# Designing a minibinder for a ribonuclease P protein

The site on this target, the protein component of ribonuclease P from Rhodobacterales, is crowded with arginine and lysine, many of them in loops. Among them lies a helix with exposed nonpolar side chains, next to a stretch of β-sheet. A binder must somehow cover the greasy surface while accommodating the positive charge around it. All structures and outcomes here come from computational prediction, and real binding may differ.

Target sequence: MAAIRSHLPDRPIAVLRQRSEFLRAAVTQRKGMPGFLLQARLRDPAEPVPPGLIRIGFTCSKKLGNAVARNRAKRRLREIARAVLPEAGRPGWDYVLIGRPEATATRDFAALCTDLGEALNVIHDLPIEPRRPRGRKPGAKPRKVAS

Starting binder: DEEEEFEDVMYDIFYELYKVADDLSDEEIAEVAINKLKKYYKENGNLKILERLAEEIDNIVFPPNGDESYYDKMLKKVLEDQ

Here is the predicted structure of the unmutated complex.
């Protein structure tokens, strides 16, 4: 018996694990969808991360429920990311998917995948320098503080 | 509106936390978070938003994959100093 492996996309995808990585994504661009919240950022080329790498993080509100419910929601988010990011993810980008109470666990899987594709289309069309939050980001343009 | 206010405050706090996130232990970053929440609460007094902020910090900052929670610790500290 042999497992046949055709070819995979040539864009490696890694998982975010560090607190700062999630926080950096949280202060940039985001798009809410019925089944989850997407955060995304284009990395500075000077960052010590391979420039072609796509990175993806998963988190869930503790309001989702107990650990079993949260793990189920994270699994569904990993599955849609695996289905969508090889085609729709962009080199040099970090993404975070944040589960929502009820919706992440119960929304139809194909609808979640469509949600992610739409969220990515919207978020990639936003300005490279994010306009929110109104606080400060590393390298963010100064706001006009006049008057 | 109230949701925009929550998001602006949350982003401001997250921006400050990310600057130190990888250099600090869980206990140390909790103290930074507590100080930011105290400032918010003293200036605004909005308990519902304070609770939402503490929840978001707990969900994103403290072990993204762990089960431990700093929510109650942070709220207790903020409220006992009011």

The starting design is an acidic, helical protein of 82 residues that meets the target mainly through its first and third helices. Every mutation is in the binder, and each mutant is built on and compared with the best design so far.

1. Y18R replaces a helix 1 tyrosine lying against target L23 and R24, and P64I replaces a helix 3 proline that touches target F22 and hydrogen-bonds through its backbone to K74. The predicted effect is neutral, and neither is kept. The arginine preserves the packing but puts like charge near target R24. The isoleucine adds target R19 and loses the K74 bond, so gains and losses may cancel.

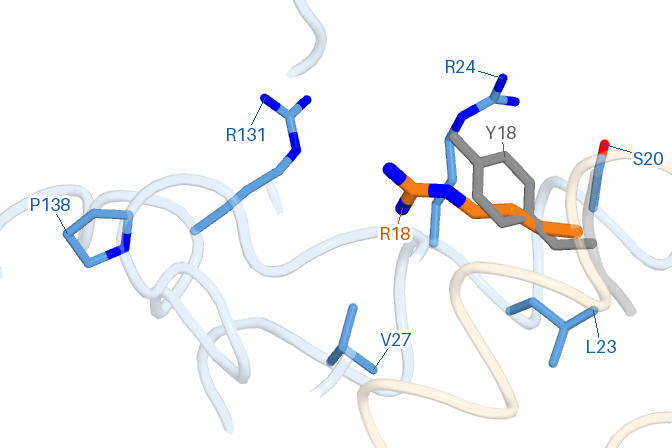
Y18R near target L23 and R24, with the old side chain gray, the new one orange and target residues blue. In every panel, a dashed line is a polar contact in that particular model; the text goes by what most predictions agree on, which may be fewer bonds.

2. A21M enlarges a helix 1 alanine nestled against target R19 and S20, while E55Q neutralizes a helix 3 glutamate paired with target K63. This mutant underperforms in silico and is dropped. It has no reliable pose, so crowding at position 21 and the missing charge are both only possible causes.

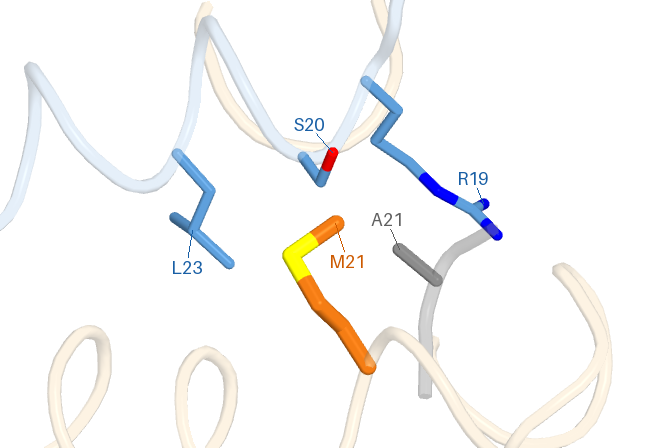
A21M with target R19, S20 and L23.

3. D8E lengthens a helix 1 aspartate paired with target R132, and E55F swaps the partner of target K63 for a ring. The prediction hardly changes, and the starting design stays. The binder shifts, its E8 only grazes target R134, and its F55 rests on target S61 and K63. New packing may offset the lost salt bridges.

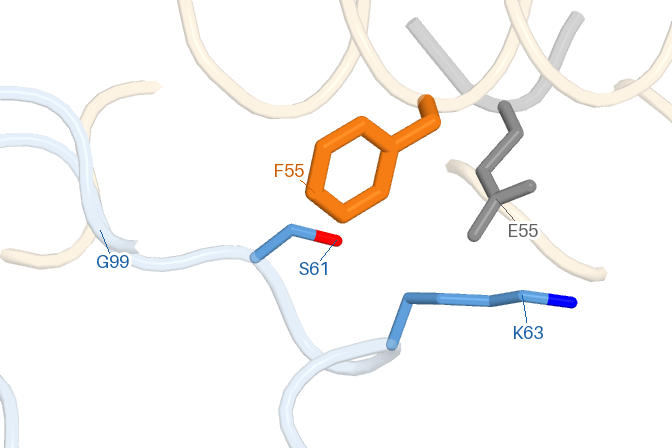
E55F with target S61, K63 and G99.

4. Y18E puts an acid where tyrosine meets target L23 and R24, and K42R alters a helix 2 residue with no lasting target contact. The predicted effect is positive, making this the best design so far. In a shifted pose, the glutamate retains the packing, reaches target S20 and forms a salt bridge with R24, although binder D67 loses its bridge to target R70. Binder R42 stays off the interface, so charge pairing at position 18 is the likelier cause, though it is not tested alone.

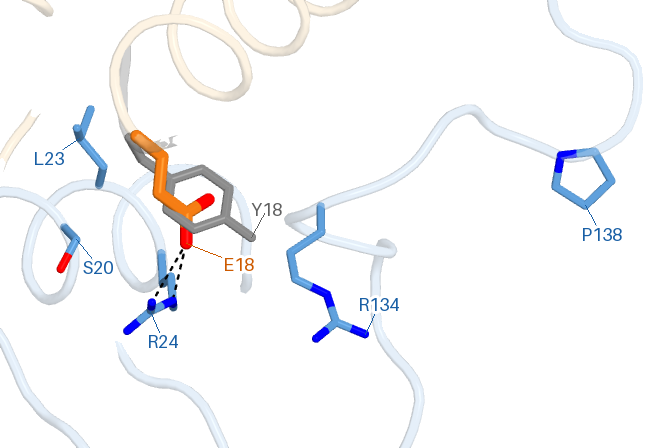
Y18E with target S20, L23, R24 and R134.

5. K39W changes a helix 2 lysine with no stable target contact, and D67K reverses the charge of a loop residue that brushes target R70. The mutant underperforms badly in silico and is discarded. No trustworthy pose emerges. Lysine near that arginine could be repelled, but the tryptophan might also disturb the binder.

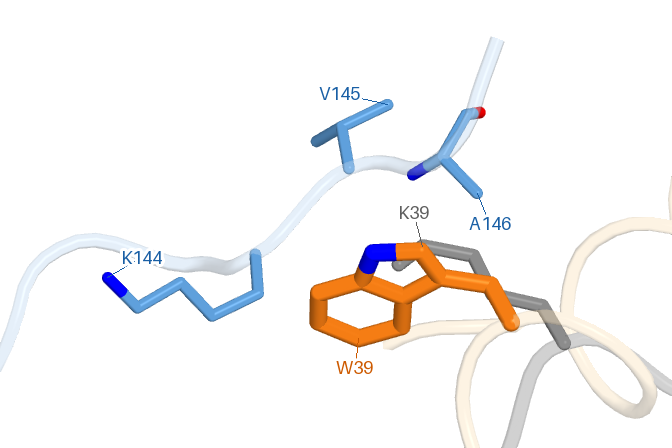
K39W overlaid on the earlier design's pose, with target K144, V145 and A146.

6. F14Y adds a hydroxyl to the helix 1 ring covering target L23, A26 and V27, while Y71F removes one from a helix 4 ring touching target K63. The predicted effect is strongly negative, so both are abandoned. The pose is too uncertain to interpret. Burying a hydroxyl on a nonpolar patch is a plausible cost, though Y71F may contribute.

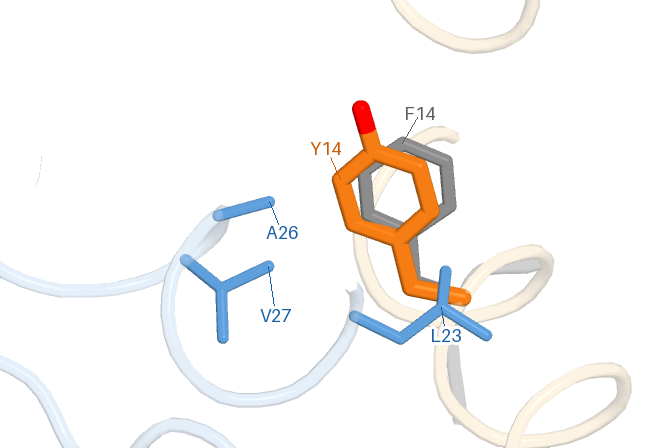
F14Y overlaid on the earlier design's pose, with target L23, A26 and V27.

7. N59I replaces a helix 3 asparagine that contacts target S61 and makes a backbone hydrogen bond to target T59. It outperforms in silico by a wide margin and becomes the best design so far. Isoleucine keeps both contacts and also reaches target I98, probably burying nonpolar surface on the sheet that asparagine suits poorly. Helix 1 gains too: binder E7 pairs with target R30, binder E18 pairs with target R134, and binder Y15 meets target V27.

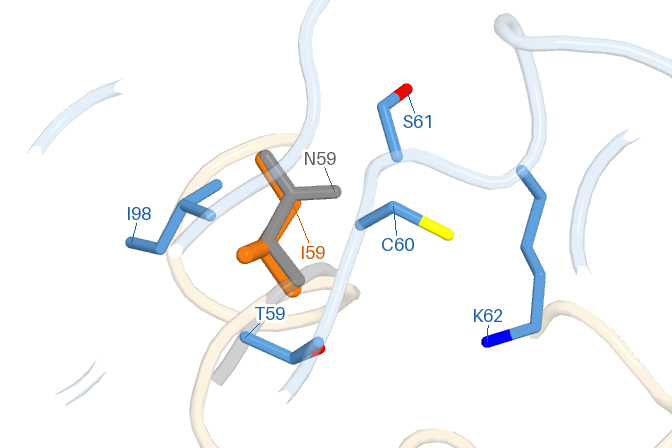
N59I with target T59, S61 and I98.

8. V61L enlarges a helix 3 valine whose backbone bonds to target R19, and S69V replaces a loop serine resting on target K62. The predicted effect is sharply negative, and neither survives. Leucine packs against target R19 and L23 without the backbone bond, while valine still touches K62. Binder E7 and E18 lose salt bridges to target R131 and R134, suggesting a less favorable fit along helix 1, but either mutation could be responsible.

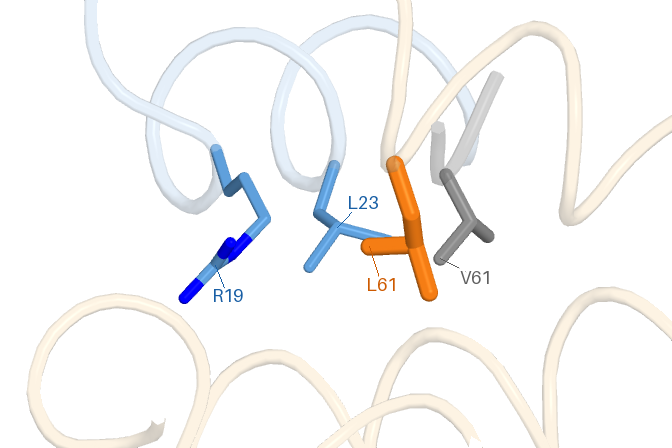
V61L with target R19 and L23.

9. F14L shrinks the side chain over target L23, A26 and V27, and L24E puts charge on a loop residue whose backbone bonds to target R19. In silico this pair underperforms heavily and is set aside. The backbone bond persists, but the new leucine no longer reaches target A26. Poorer coverage may be the cause, or the glutamate may upset the binder's own packing.

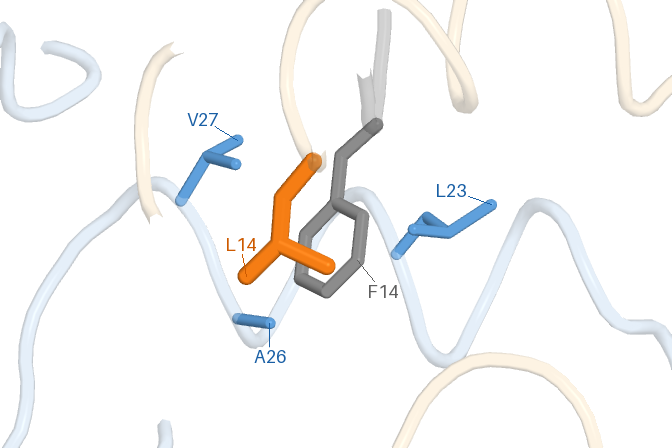
F14L with target L23, A26 and V27.

10. K19R changes a helix 1 lysine at the fringe of target R134, while S69Y puts a large ring in place of the serine touching target K62. The mutant underperforms in silico and is not retained. The new arginine remains marginal, the tyrosine finds no consistent partner, and binder E7 loses target R131. Position 69 may accommodate bulk poorly.

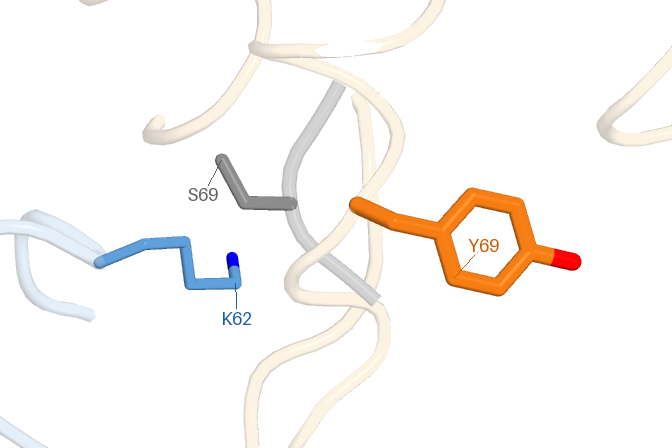
S69Y with target K62.

11. L17D replaces a helix 1 leucine that grazes target L23, and D26P removes a helix 2 aspartate paired with target R19. The predicted effect is severely negative, and both are rejected. No dependable pose remains. Charge beside the nonpolar patch, loss of the salt bridge or a disturbed binder fold could each account for this.

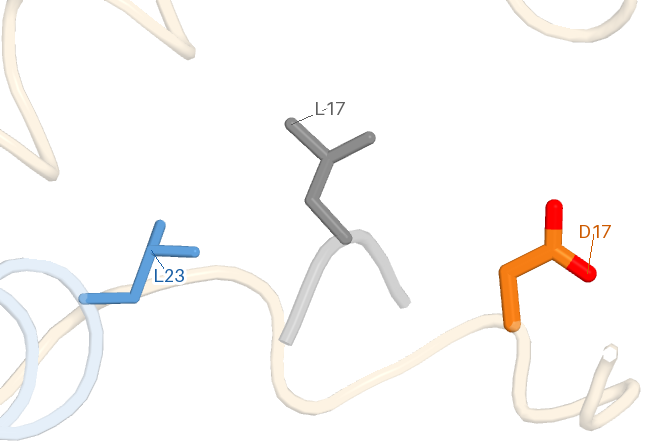
L17D overlaid on the earlier design's pose, with target L23.

12. Y11F removes the hydroxyl from a helix 1 tyrosine that lies against target V27, R131 and R132 and hydrogen-bonds to R131. The mutant performs about equally in silico and is not adopted. Phenylalanine keeps the packing without the hydrogen bond, suggesting that the ring does most of the work.

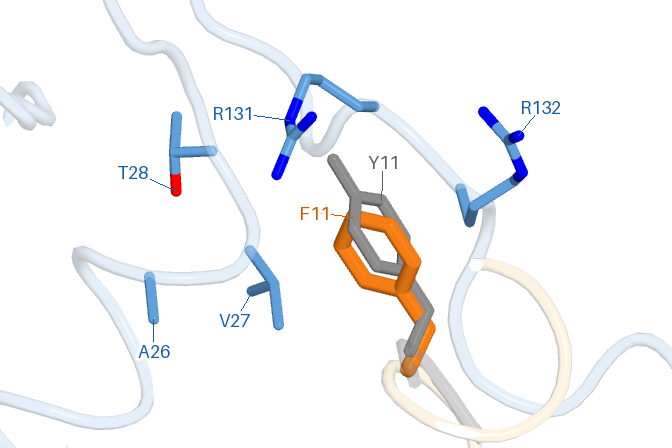
Y11F with target V27, R131 and R132.

13. Y11F, at that same ring, is combined with S69R at the serine beside target K62. The predicted effect is markedly negative, and the pair is dropped. The arginine makes only glancing contact with K62, the pose moves, and binder F14 and Y15 both leave target V27. Since Y11F alone is neutral, S69R is the likely cause, perhaps through bulk and repulsion from the lysine.

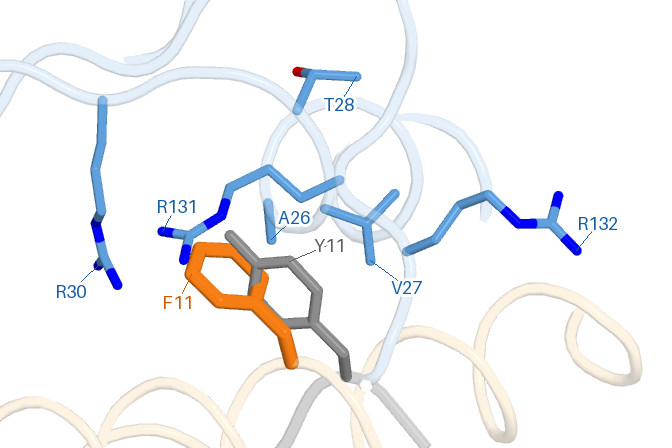
Y11F with target V27, R30, R131 and R132.

14. Y11F is now paired with P63A, which replaces a helix 3 proline lacking any persistent target contact. This mutant outperforms in silico and is carried forward as the best design so far. The alanine's backbone bonds to target K74, and binder L17 and V61 settle onto target L23, although V61 loses its backbone bond to target R19. Given the neutral result for Y11F, the gain probably comes from P63A, which may free the backbone to adjust.

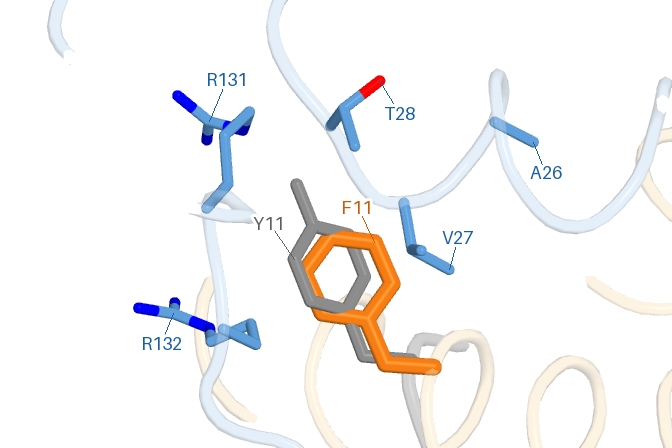
Y11F with target A26, V27, R131 and R132.

15. A63W enlarges the alanine bonded to target K74, and N65D makes an acid of a helix 3 asparagine just within reach of target R17. The predicted effect is negative, so neither is kept. Tryptophan retains the backbone bond and spreads over target C60, K62 and R70, while the aspartate forms no salt bridge. Binder S69 loses target K62, and binder K19 approaches the like charge of target R134. These costs may outweigh the added packing.

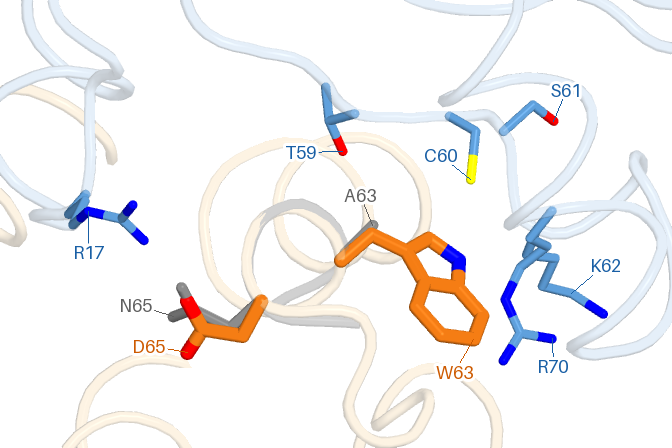
A63W and N65D with target R17, C60, K62 and R70.

16. N44Q lengthens a helix 2 residue that sits off the interface. It underperforms in silico and is left out. Glutamine has no steady target partner either, yet binder Y15 loses target R134 and binder E55 loses its hydrogen bond to target S61. Local contacts do not explain the result.

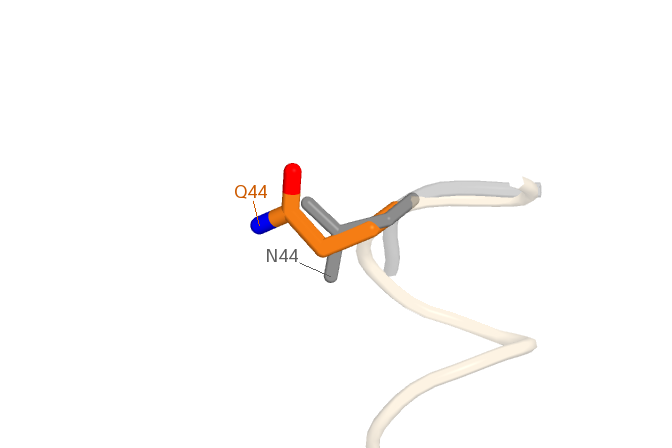
N44Q with the old binder overlaid on the new pose and no target residue near enough to draw.

17. Y15F strips the hydroxyl from a helix 1 tyrosine that touches target V27, P133 and R134 and bonds to the backbone of R132. The predicted effect is negligible, and tyrosine stays. Phenylalanine holds on to V27 and R134, so the hydrogen bond and the P133 contact appear dispensable.

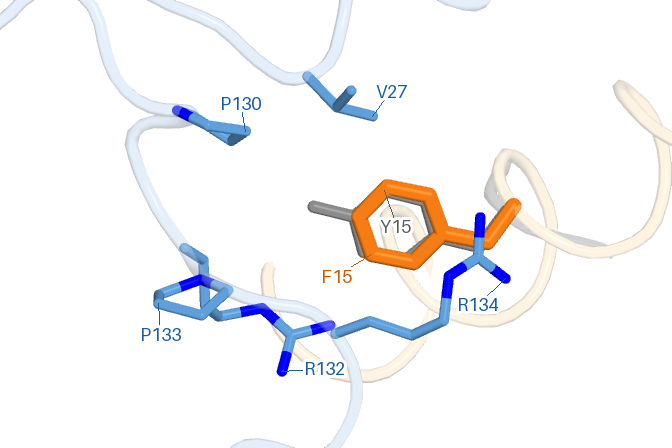
Y15F with target V27, R132, P133 and R134.

The best design overall is mutant 14, carrying Y11F, Y18E, K42R, N59I and P63A. It far outperforms the starting design in silico, and its interface is predicted with confidence.

Final binder: DEEEEFEDVMFDIFYELEKVADDLSDEEIAEVAINKLKKYYRENGNLKILERLAEEIDIIVFAPNGDESYYDKMLKKVLEDQ

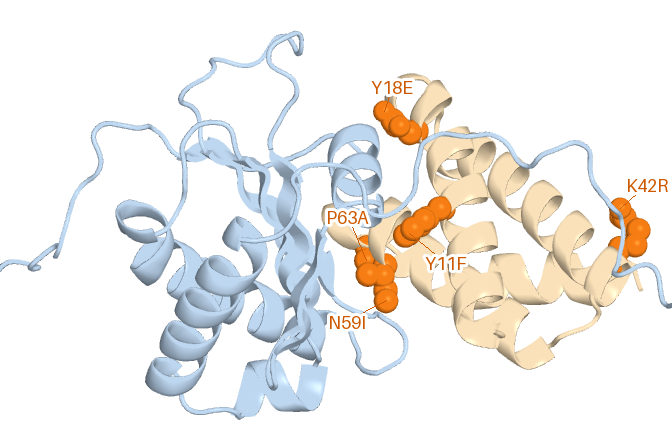
The final complex, with the target pale blue, the binder pale orange and side chains that differ from the start as orange spheres.

The predictions favor a nonpolar center with acids around it. Binder F14, L17, I60, V61 and P64 cover the target patch formed by F22, L23, A26 and V27. Aromatic rings at binder positions 11 and 15 lie between target V27 and the arginine-rich loop, with their hydroxyls optional. The best-supported gain is isoleucine at binder position 59, reaching target I98.

At the rim, the favored design pairs binder E7 and D8 with target R132, E7 also with R30, binder E18 with target R24 and R134, and binder D26 with target R19. Small residues appear to suit binder positions 21, 63 and 69, with the first two making backbone bonds to target R19 and K74.

The predictions argue against larger side chains at binder position 69, especially arginine, and against assuming that a remote position such as 44 is free to change. On the weaker evidence of paired mutations, they also discourage altering binder F14 or V61, putting charge at position 17, removing D26 or making position 67 basic.